Scientist: A tryptophan on a strand stands out at this site, among loops carrying arginines and prolines. The target is a PemK/MazF family toxin from a type II toxin-antitoxin system in Acidobacteriota.

The target sequence is MASNPCTPNVAPRRGEIWTAYLEPGAKQRHWVLIVSLDARNLSGHAFTVLAVPFASRIAEAPSTLVLPPGETGLPGVSCLRGHFIMTLPKSQLIERTPRSLSASRMREVSAAIRRSFDPEAP

The starting binder, an 85-residue minibinder, is SEAERLARELERTMSQIERLLDELERARDPRRADEIFDRAQDLVERAADLWKELYDRGAAREEWVERLDRIGARLYAPFLKKKAQ

Predicted starting complex, target first:
């Protein structure tokens, strides 16, 4: 197996909530939702995931999803903005938090992301 | 310490938000209500950032999470009802 010194000990999985640095050299961690397929997440040959950072400010848009307190492990209400989907190096993931989103929520997340770029999305 | 300073700032910020929420619930003028809501959102964002800094220092307390949860539920109640399924 090719060595990747930045690969976390536990591979990320879709629906998990992780802390991460969003930029190289960042000092403050952010909470992100892993949205890439597990084929990518678990692969030792893929060094990135797709993720969506959580925000504490609500923006009303077809591409957003508002999550009540308690679902994410972040205090208060959390907002996912599907148009903020980003490619994130696995090496910038810090730790998996205890929370993950349900399959039902992940279907809503996928729909919100699709609405950010697809004019035909319902 | 820096953690103690951040904790005091977080508590002050949460108190400010709670006062704004009391004012918002009494507001009659839609324009005034929008102004209060916007300011409360700014402070919620500030509070979230302060909490994350405290978390990074190993100094976050569960009582702050509970308080911010209540603040969020009050401020965003209309959005939560529309989005809860």
């Amino acid at each position: 197996m090719a060595s990747n010194p930045c690969t976390p000990n536990v591979a990320p999985r879709r629906g998990e909530i992780w802390t991460a640095y969003l930029e190289p050299g960042a000092k403050q961690r952010h909470w992100v939702l892993i949205v890439s397929l597990d084929a990518r997440n678990l692969s030792g040959h893929a060094f990135t995931v797709l993720a969506v950072p959580f925000a504490s400010r609500i923006a009303e848009a077809p591409s957003t999803l508002v999550l009540p307190p308690g679902e994410t492990g972040l205090p208060g209400v959390s907002c996912l903005r599907g148009h903020f989907i980003m490619t994130l190096p696995k090496s910038q993931l810090i730790e998996r938090t205890p929370r993950s989103l349900s399959a039902s929520r992940m279907r809503e997340v996928s729909a919100a992301i699709r609405r950010s770029f697809d004019p035909e999305a319902p | 310490s820096e953690a103690e300073r951040l904790a005091r700032e977080l508590e002050r910020t949460m108190s400010q938000i709670e006062r704004l929420l009391d004012e918002l619930e009494r507001a009659r003028d839609p324009r005034r209500a929008d102004e209060i809501f916007d300011r409360a959102q700014d402070l919620v964002e500030r509070a979230a950032d302060l909490w994350k800094e405290l978390y990074d220092r190993g100094a976050a307390r569960e009582e702050w999470v509970e308080r911010l949860d209540r603040i969020g539920a009050r401020l965003y109640a209309p959005f939560l009802k529309k989005k809860a399924q």

Colleague: All the structures and outcomes here are computed, and none is measured. The binder's second helix faces the target's Arg29, Trp31 and Arg57, while its third follows Pro68, Pro69 and Pro75. Each design is compared with the reference, the best so far.

Scientist: I'm worried E45Q+L68M might wreck binding. Should I be?

Colleague: Yes, binding is predicted to worsen. On the binder's second helix, Glu45 trades its salt bridge to target Arg57 for a hydrogen bond from glutamine to target Ser56. Met68 rests on target Pro75 as leucine does, so the lost charge pair is the likelier cause.

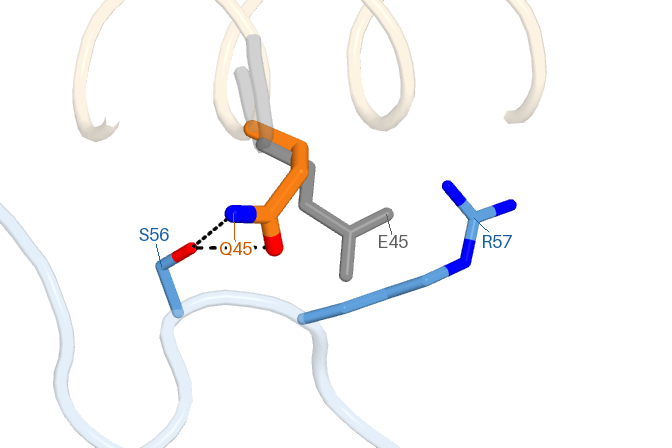
E45Q beside target Ser56 and Arg57, with the old side chain gray, the new one orange and target residues blue. The close-ups each come from a single predicted structure, whose polar contacts are dashed; the text goes by what most predictions agree on, which may be fewer bonds.

Scientist: Comment on whether D56E+L80M favours or disfavours binding.

Colleague: It strongly disfavours predicted binding. The binder sits differently: its longer Glu56 loses aspartate's salt bridge to target Arg29, and Met80 leaves leucine's place on target Pro68. Either replacement could drive the shift.

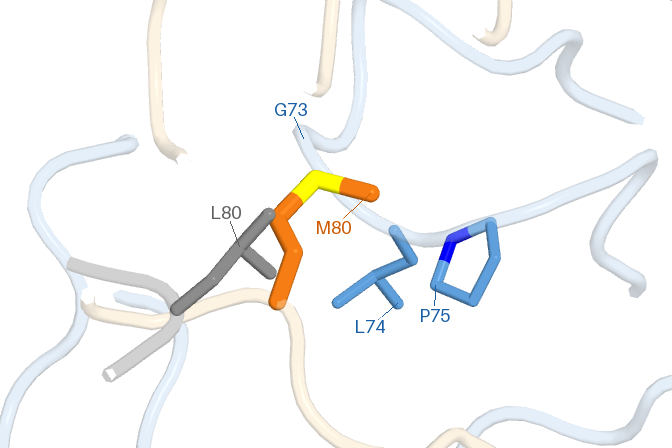
L80M near target Gly73, Leu74 and Pro75, with the old binder laid onto the new pose.

Scientist: What does L68N+A73K do to the strength of the complex?

Colleague: Nothing notable in the prediction, so the reference stays. On the binder's third helix, Asn68 keeps leucine's contact with target Pro75, and Lys73 reaches target Pro69, whereas alanine only grazes target Val77.

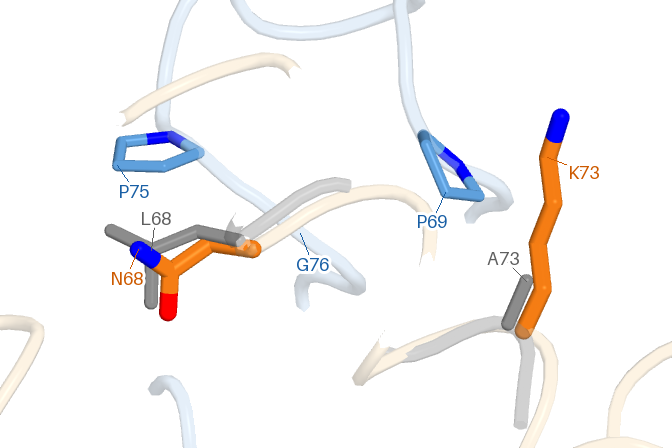
L68N+A73K beside target Pro69, Pro75 and Gly76.

Scientist: Should I worry about Q41V+K52F?

Colleague: Yes, predicted binding falls sharply. Binder Phe52 keeps lysine's contact with target Trp31 and adds target Leu74. Binder Val41 still meets target Arg57 but cannot make glutamine's hydrogen bond to the backbone of target Ile58, which may be the costly part.

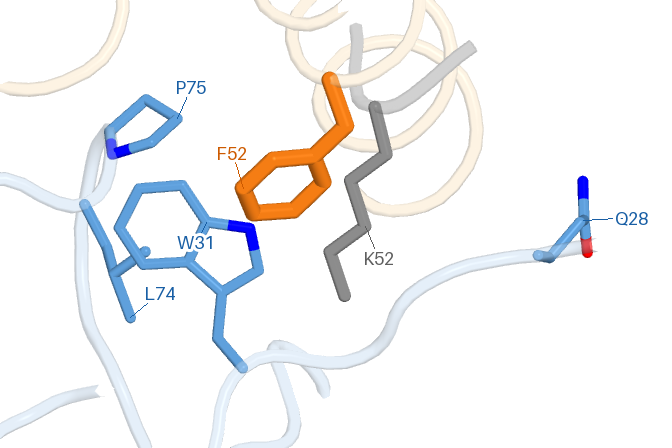
K52F among target Gln28, Trp31, Leu74 and Pro75.

Scientist: Does E45K+G72V favour binding or disfavour it?

Colleague: It heavily disfavours predicted binding, and no reliable pose emerges. Binder Lys45 puts a positive charge where glutamate pairs with target Arg57, and Val72 adds bulk where glycine skims target Val77. Repulsion and crowding are both plausible.

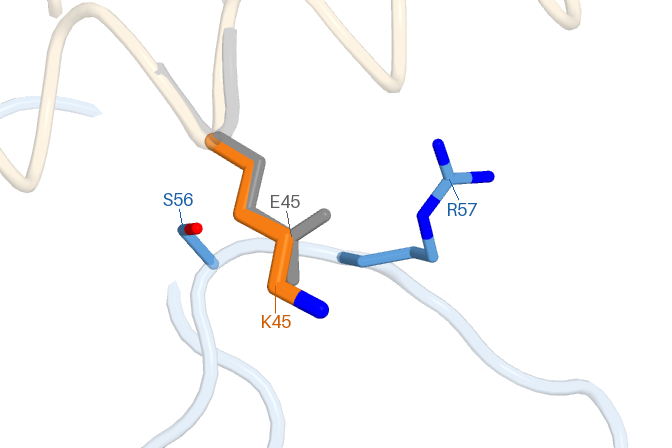
E45K near target Ser56 and Arg57, with the variant laid onto the earlier design's pose.

Scientist: How does A73E+F79Y affect the strength of the complex?

Colleague: It is predicted to strengthen it, and this becomes the reference. On the binder's third helix, Glu73 reaches target Pro69, and Tyr79 keeps phenylalanine's contacts with target Ile58 and Glu60 while adding Val66. A ring with a polar tip seems suited to that mixed surface, though the two replacements share the credit.

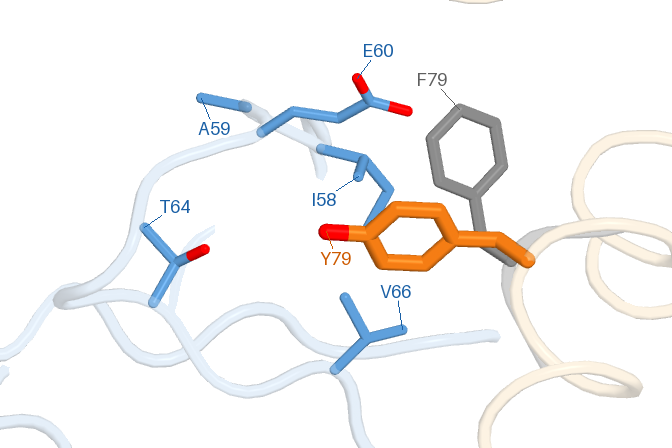
F79Y among target Ile58, Ala59, Glu60, Thr64 and Val66.

Scientist: Might Q41R+Y79F wreck binding?

Colleague: Yes, predicted binding is far worse, with no dependable pose. Binder Phe79 is already compatible with the starting pose, so suspicion falls on Arg41, which replaces the hydrogen-bonding glutamine with a positive charge beside target Arg57.

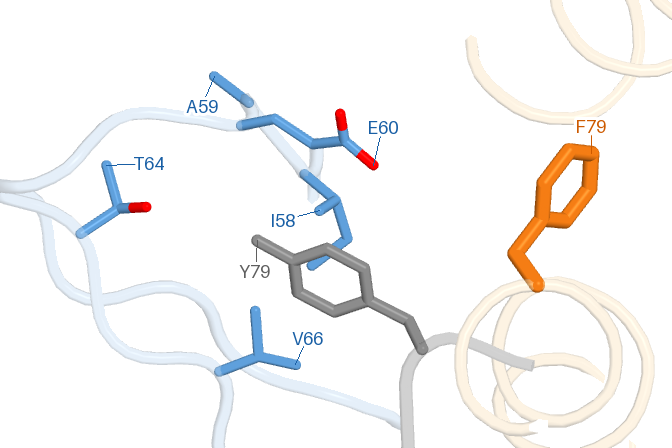
Y79F near target Ile58, Ala59, Glu60, Thr64 and Val66, with the variant laid onto the earlier design's pose.

Scientist: Comment on how A48M+V65T bears on binding.

Colleague: It favours predicted binding, and both replacements carry forward. Binder Ala48 hardly reaches target Ser56, but methionine lies against Ser56, Leu74 and Pro75, probably filling spare room. Binder Thr65, similar in shape to valine, stays on target Pro75.

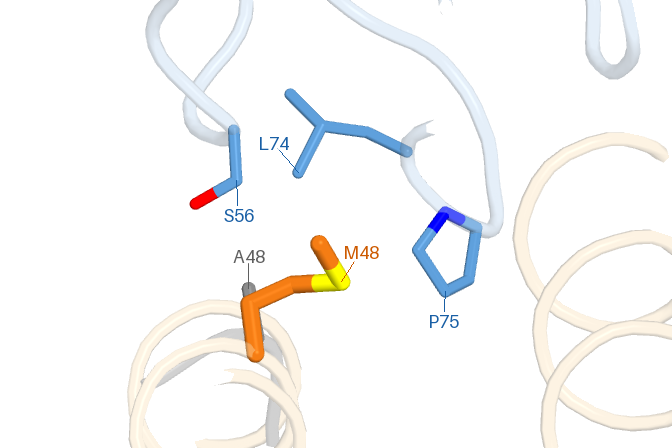
A48M against target Ser56, Leu74 and Pro75.

Scientist: What does Q41L+M48I do to the complex?

Colleague: It weakens it greatly in the prediction. Binder Leu41 touches target Arg57 and Ile58 but lacks glutamine's hydrogen bond, and the shorter, branched Ile48 loses target Leu74. Greasy contact seems a poor substitute for the amide at 41.

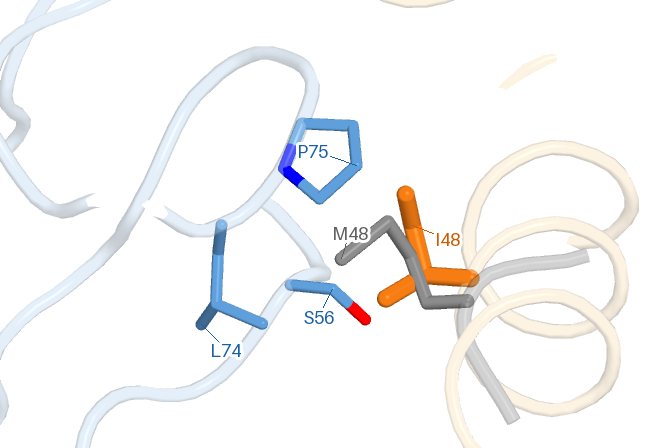
M48I beside target Ser56, Leu74 and Pro75.

Scientist: I'm uneasy about L68M+Y76R. Should I be?

Colleague: No, predicted binding is about level, and the reference stays. Binder Met68 remains on target Pro75. Binder Arg76 gives up tyrosine's contacts with target Ser56 and Ile58, keeps Val77 and gains Pro68. Elsewhere, binder Gln41 gains packing on target Ile58 while binder Leu80 and Lys82 lose contacts, so the changes may offset.

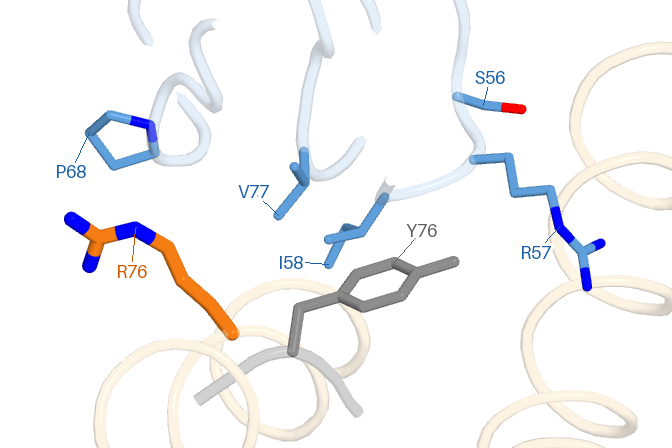
Y76R among target Ser56, Arg57, Ile58, Pro68 and Val77.

Scientist: Does Y55F+D56N+P78W favour or disfavour binding?

Colleague: It favours predicted binding and becomes the reference. Binder Phe55 stays on target Trp31 without tyrosine's hydrogen bond to target Glu95, and Asn56 stays on target Arg29 without the salt bridge. Binder Trp78, like proline, has no lasting contact. The binder's Phe37 and Gln41 now pack against target Ile58, and its Tyr76 shifts from there toward target Val66, but the contacts don't clearly explain the gain.

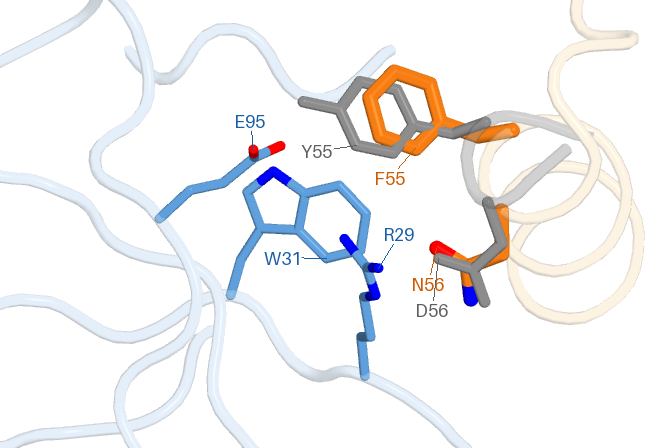
Y55F+D56N beside target Arg29, Trp31 and Glu95.

Scientist: What does F55N+L68N+E73Q do to its strength?

Colleague: Predicted binding becomes much weaker. Binder Asn55 loses target Trp31, Asn68 only brushes target Pro75, and Gln73 stays on target Pro69. The binder's Met48, Asn56 and Thr65 also lose contacts. Since Asn68 is tolerated earlier, I suspect the missing ring at 55.

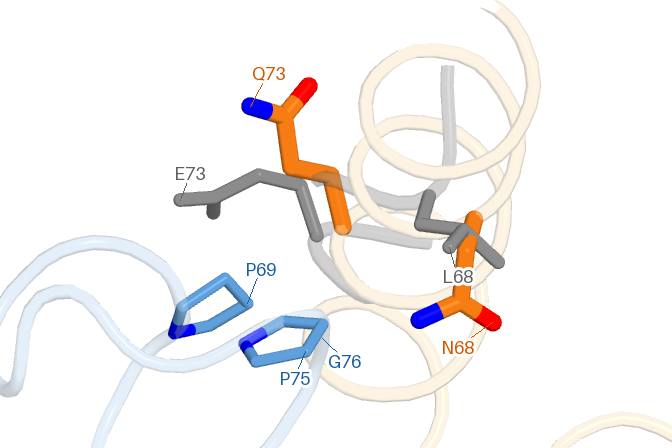
L68N+E73Q near target Pro69, Pro75 and Gly76.

Scientist: Should F37Y+N56T+G72T worry me?

Colleague: Yes, binding is predicted to worsen. Binder Tyr37 largely loses target Ile58, while Thr56 stays on target Arg29. Unlike glycine, binder Thr72 presses on target Gly76 and Val77 and hydrogen-bonds to the latter's backbone. The binder's Tyr76, Tyr79 and Lys83 rearrange their contacts, so added bulk may be nudging the third helix.

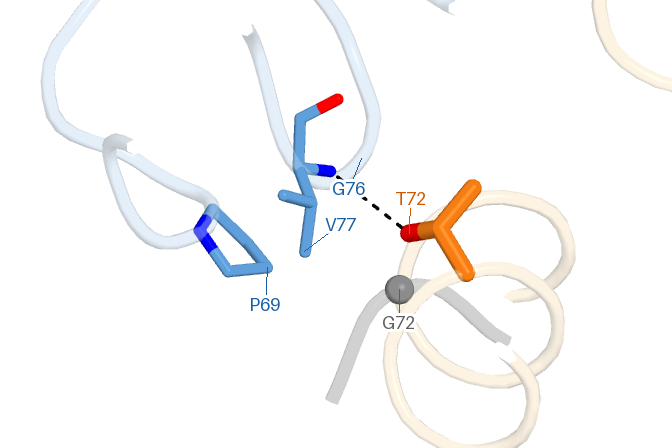
G72T beside target Pro69, Gly76 and Val77.

Scientist: Comment on the effect of V44A+L75K on binding.

Colleague: It disfavours predicted binding. Binder residue 44 only grazes target Ser56 either way. Binder Lys75 gains a hydrogen bond to that serine's backbone and packs against target Ile58, which leucine scarcely reaches, but binder Phe37 loses Ile58.

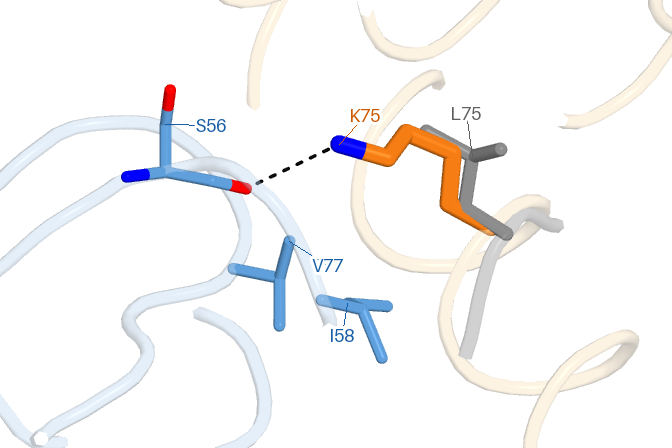
L75K among target Ser56, Ile58 and Val77.

Scientist: What does Q41S+E45D+D69I do to the complex?

Colleague: It is predicted to weaken it severely. Binder Asp45 keeps the salt bridge to target Arg57, but the short Ser41 loses the backbone hydrogen bond to target Ile58, and Ile69 loses aspartate's to target Gly76. Binder Phe55 also slips off target Trp31. Those backbone bonds may hold the two helices in place.

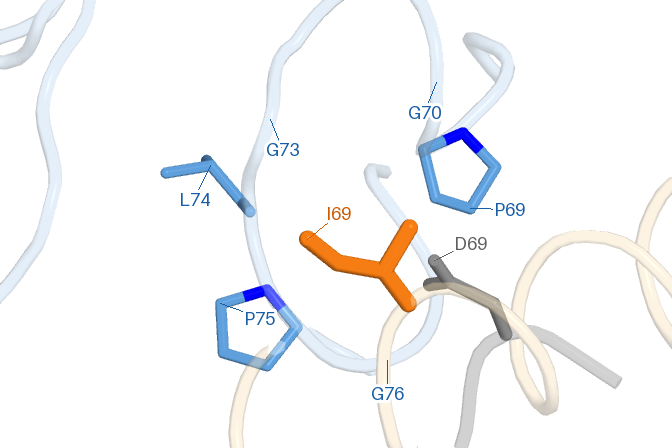
D69I near target Pro69, Gly70, Gly73, Leu74, Pro75 and Gly76.

Scientist: I'm worried D49N+L75K might harm binding. Should I be?

Colleague: Yes, predicted binding declines. Binder residue 49 only skims target Gln28 either way. Binder Lys75 again reaches target Ser56 and Ile58, and binder Phe37 again loses Ile58. The repeat suggests that lysine displaces more useful packing, though it never appears alone.

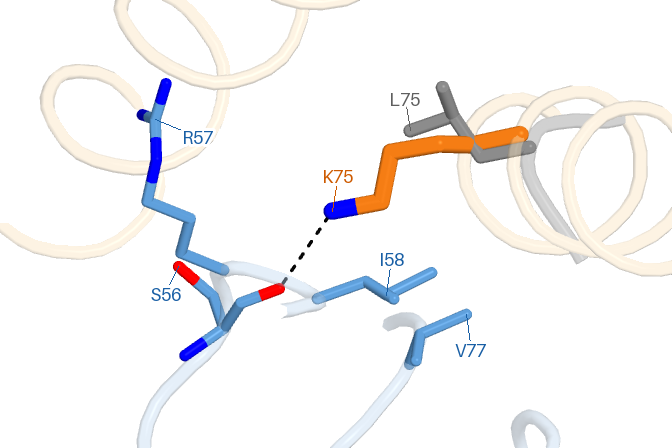
L75K beside target Ser56, Arg57, Ile58 and Val77.

Scientist: Does K52A+Y79T help or hinder binding?

Colleague: It hinders predicted binding. Binder Ala52 still touches target Trp31, but Thr79 keeps only target Ile58, losing Val66 and Glu60, including tyrosine's hydrogen bond to the glutamate. Binder Phe37 loses its contact too. Threonine is probably too short to span this patch.

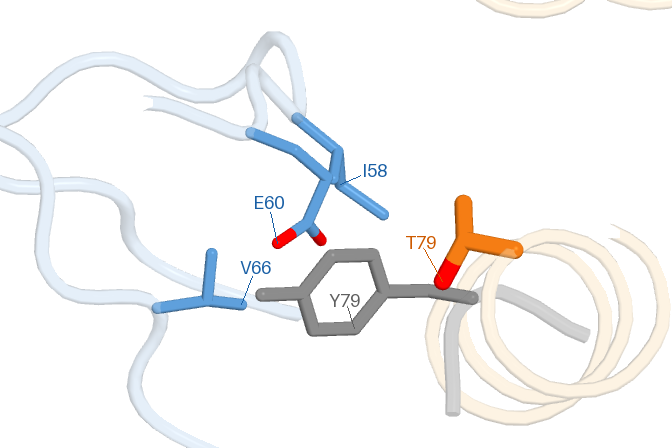
Y79T near target Ile58, Glu60 and Val66.

Scientist: What does N56S+E73A do to the strength of the complex?

Colleague: Nothing notable is predicted, so the reference stays. The smaller binder side chains draw back, Ser56 from target Arg29 and Ala73 from target Pro69. Neither contact seems to contribute much.

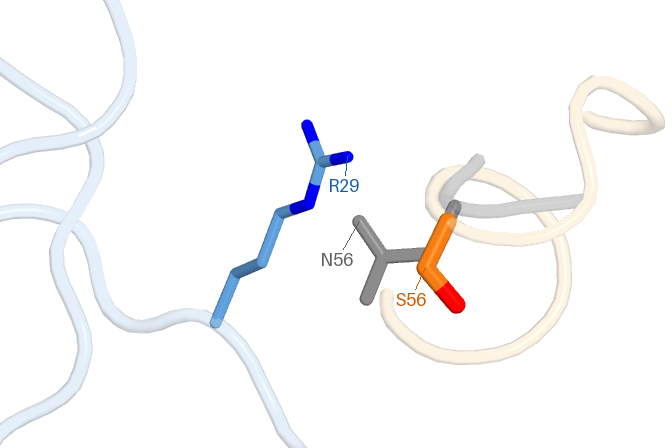
N56S beside target Arg29.

Scientist: Need I worry about N56S+D69N?

Colleague: No, it seems to leave predicted binding alone. Binder Ser56 again eases off target Arg29, while Asn69 keeps aspartate's contact with target Pro69 and its hydrogen bond to the backbone of target Gly76. That bond seems to matter more than the charge.

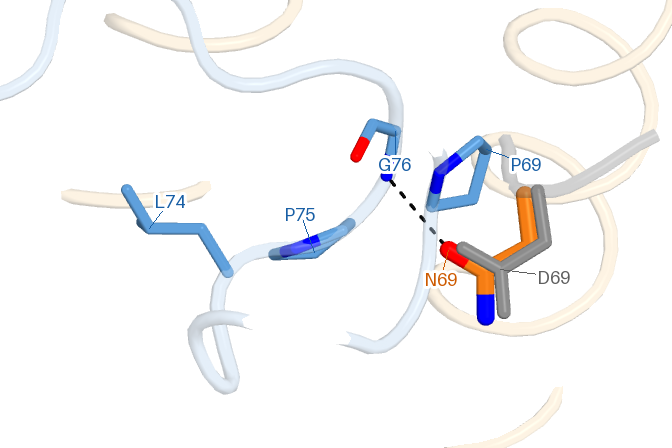
D69N near target Pro69, Leu74, Pro75 and Gly76.

Scientist: Which design is best overall?

Colleague: The reference carrying A48M+Y55F+D56N+V65T+A73E+P78W+F79Y. It is predicted to bind far better than the start, with a confidently modelled interface.

Its sequence is SEAERLARELERTMSQIERLLDELERARDPRRADEIFDRAQDLVERAMDLWKELFNRGAAREEWTERLDRIGERLYAWYLKKKAQ

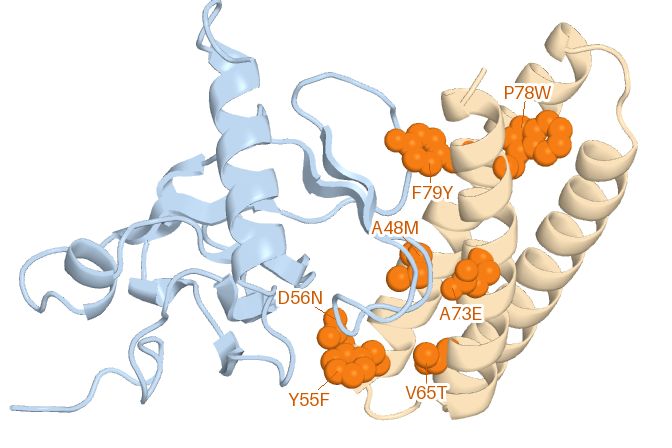
The whole final complex, with the target pale blue, the binder pale orange and side chains that differ from the start as orange spheres.

Scientist: So what does this target want from a binder?

Colleague: The predictions favour acidic side chains around target Arg57, supplied by binder Asp38, Asp42 and Glu45. They also favour hydrogen bonds to the target's loop backbone, from binder Gln41 to Ile58 and from aspartate or asparagine at binder position 69 to Gly76. Every design replacing Gln41 fares far worse in the predictions.

For packing, they favour binder Trp51 and an aromatic ring at 55 against target Trp31, methionine at 48 against target Ser56 and Pro75, phenylalanine at 37 on target Ile58, and tyrosine at 79 across target Ile58, Glu60 and Val66. Binder positions 68, 73 and 76 look more permissive, and 56 accepts asparagine or serine.

They argue against a positive charge at binder positions 41 or 45, lysine at 75, branched side chains in place of Gly72, and small ones at 55 or 79. Because the replacements come in groups, each of these preferences remains an inference.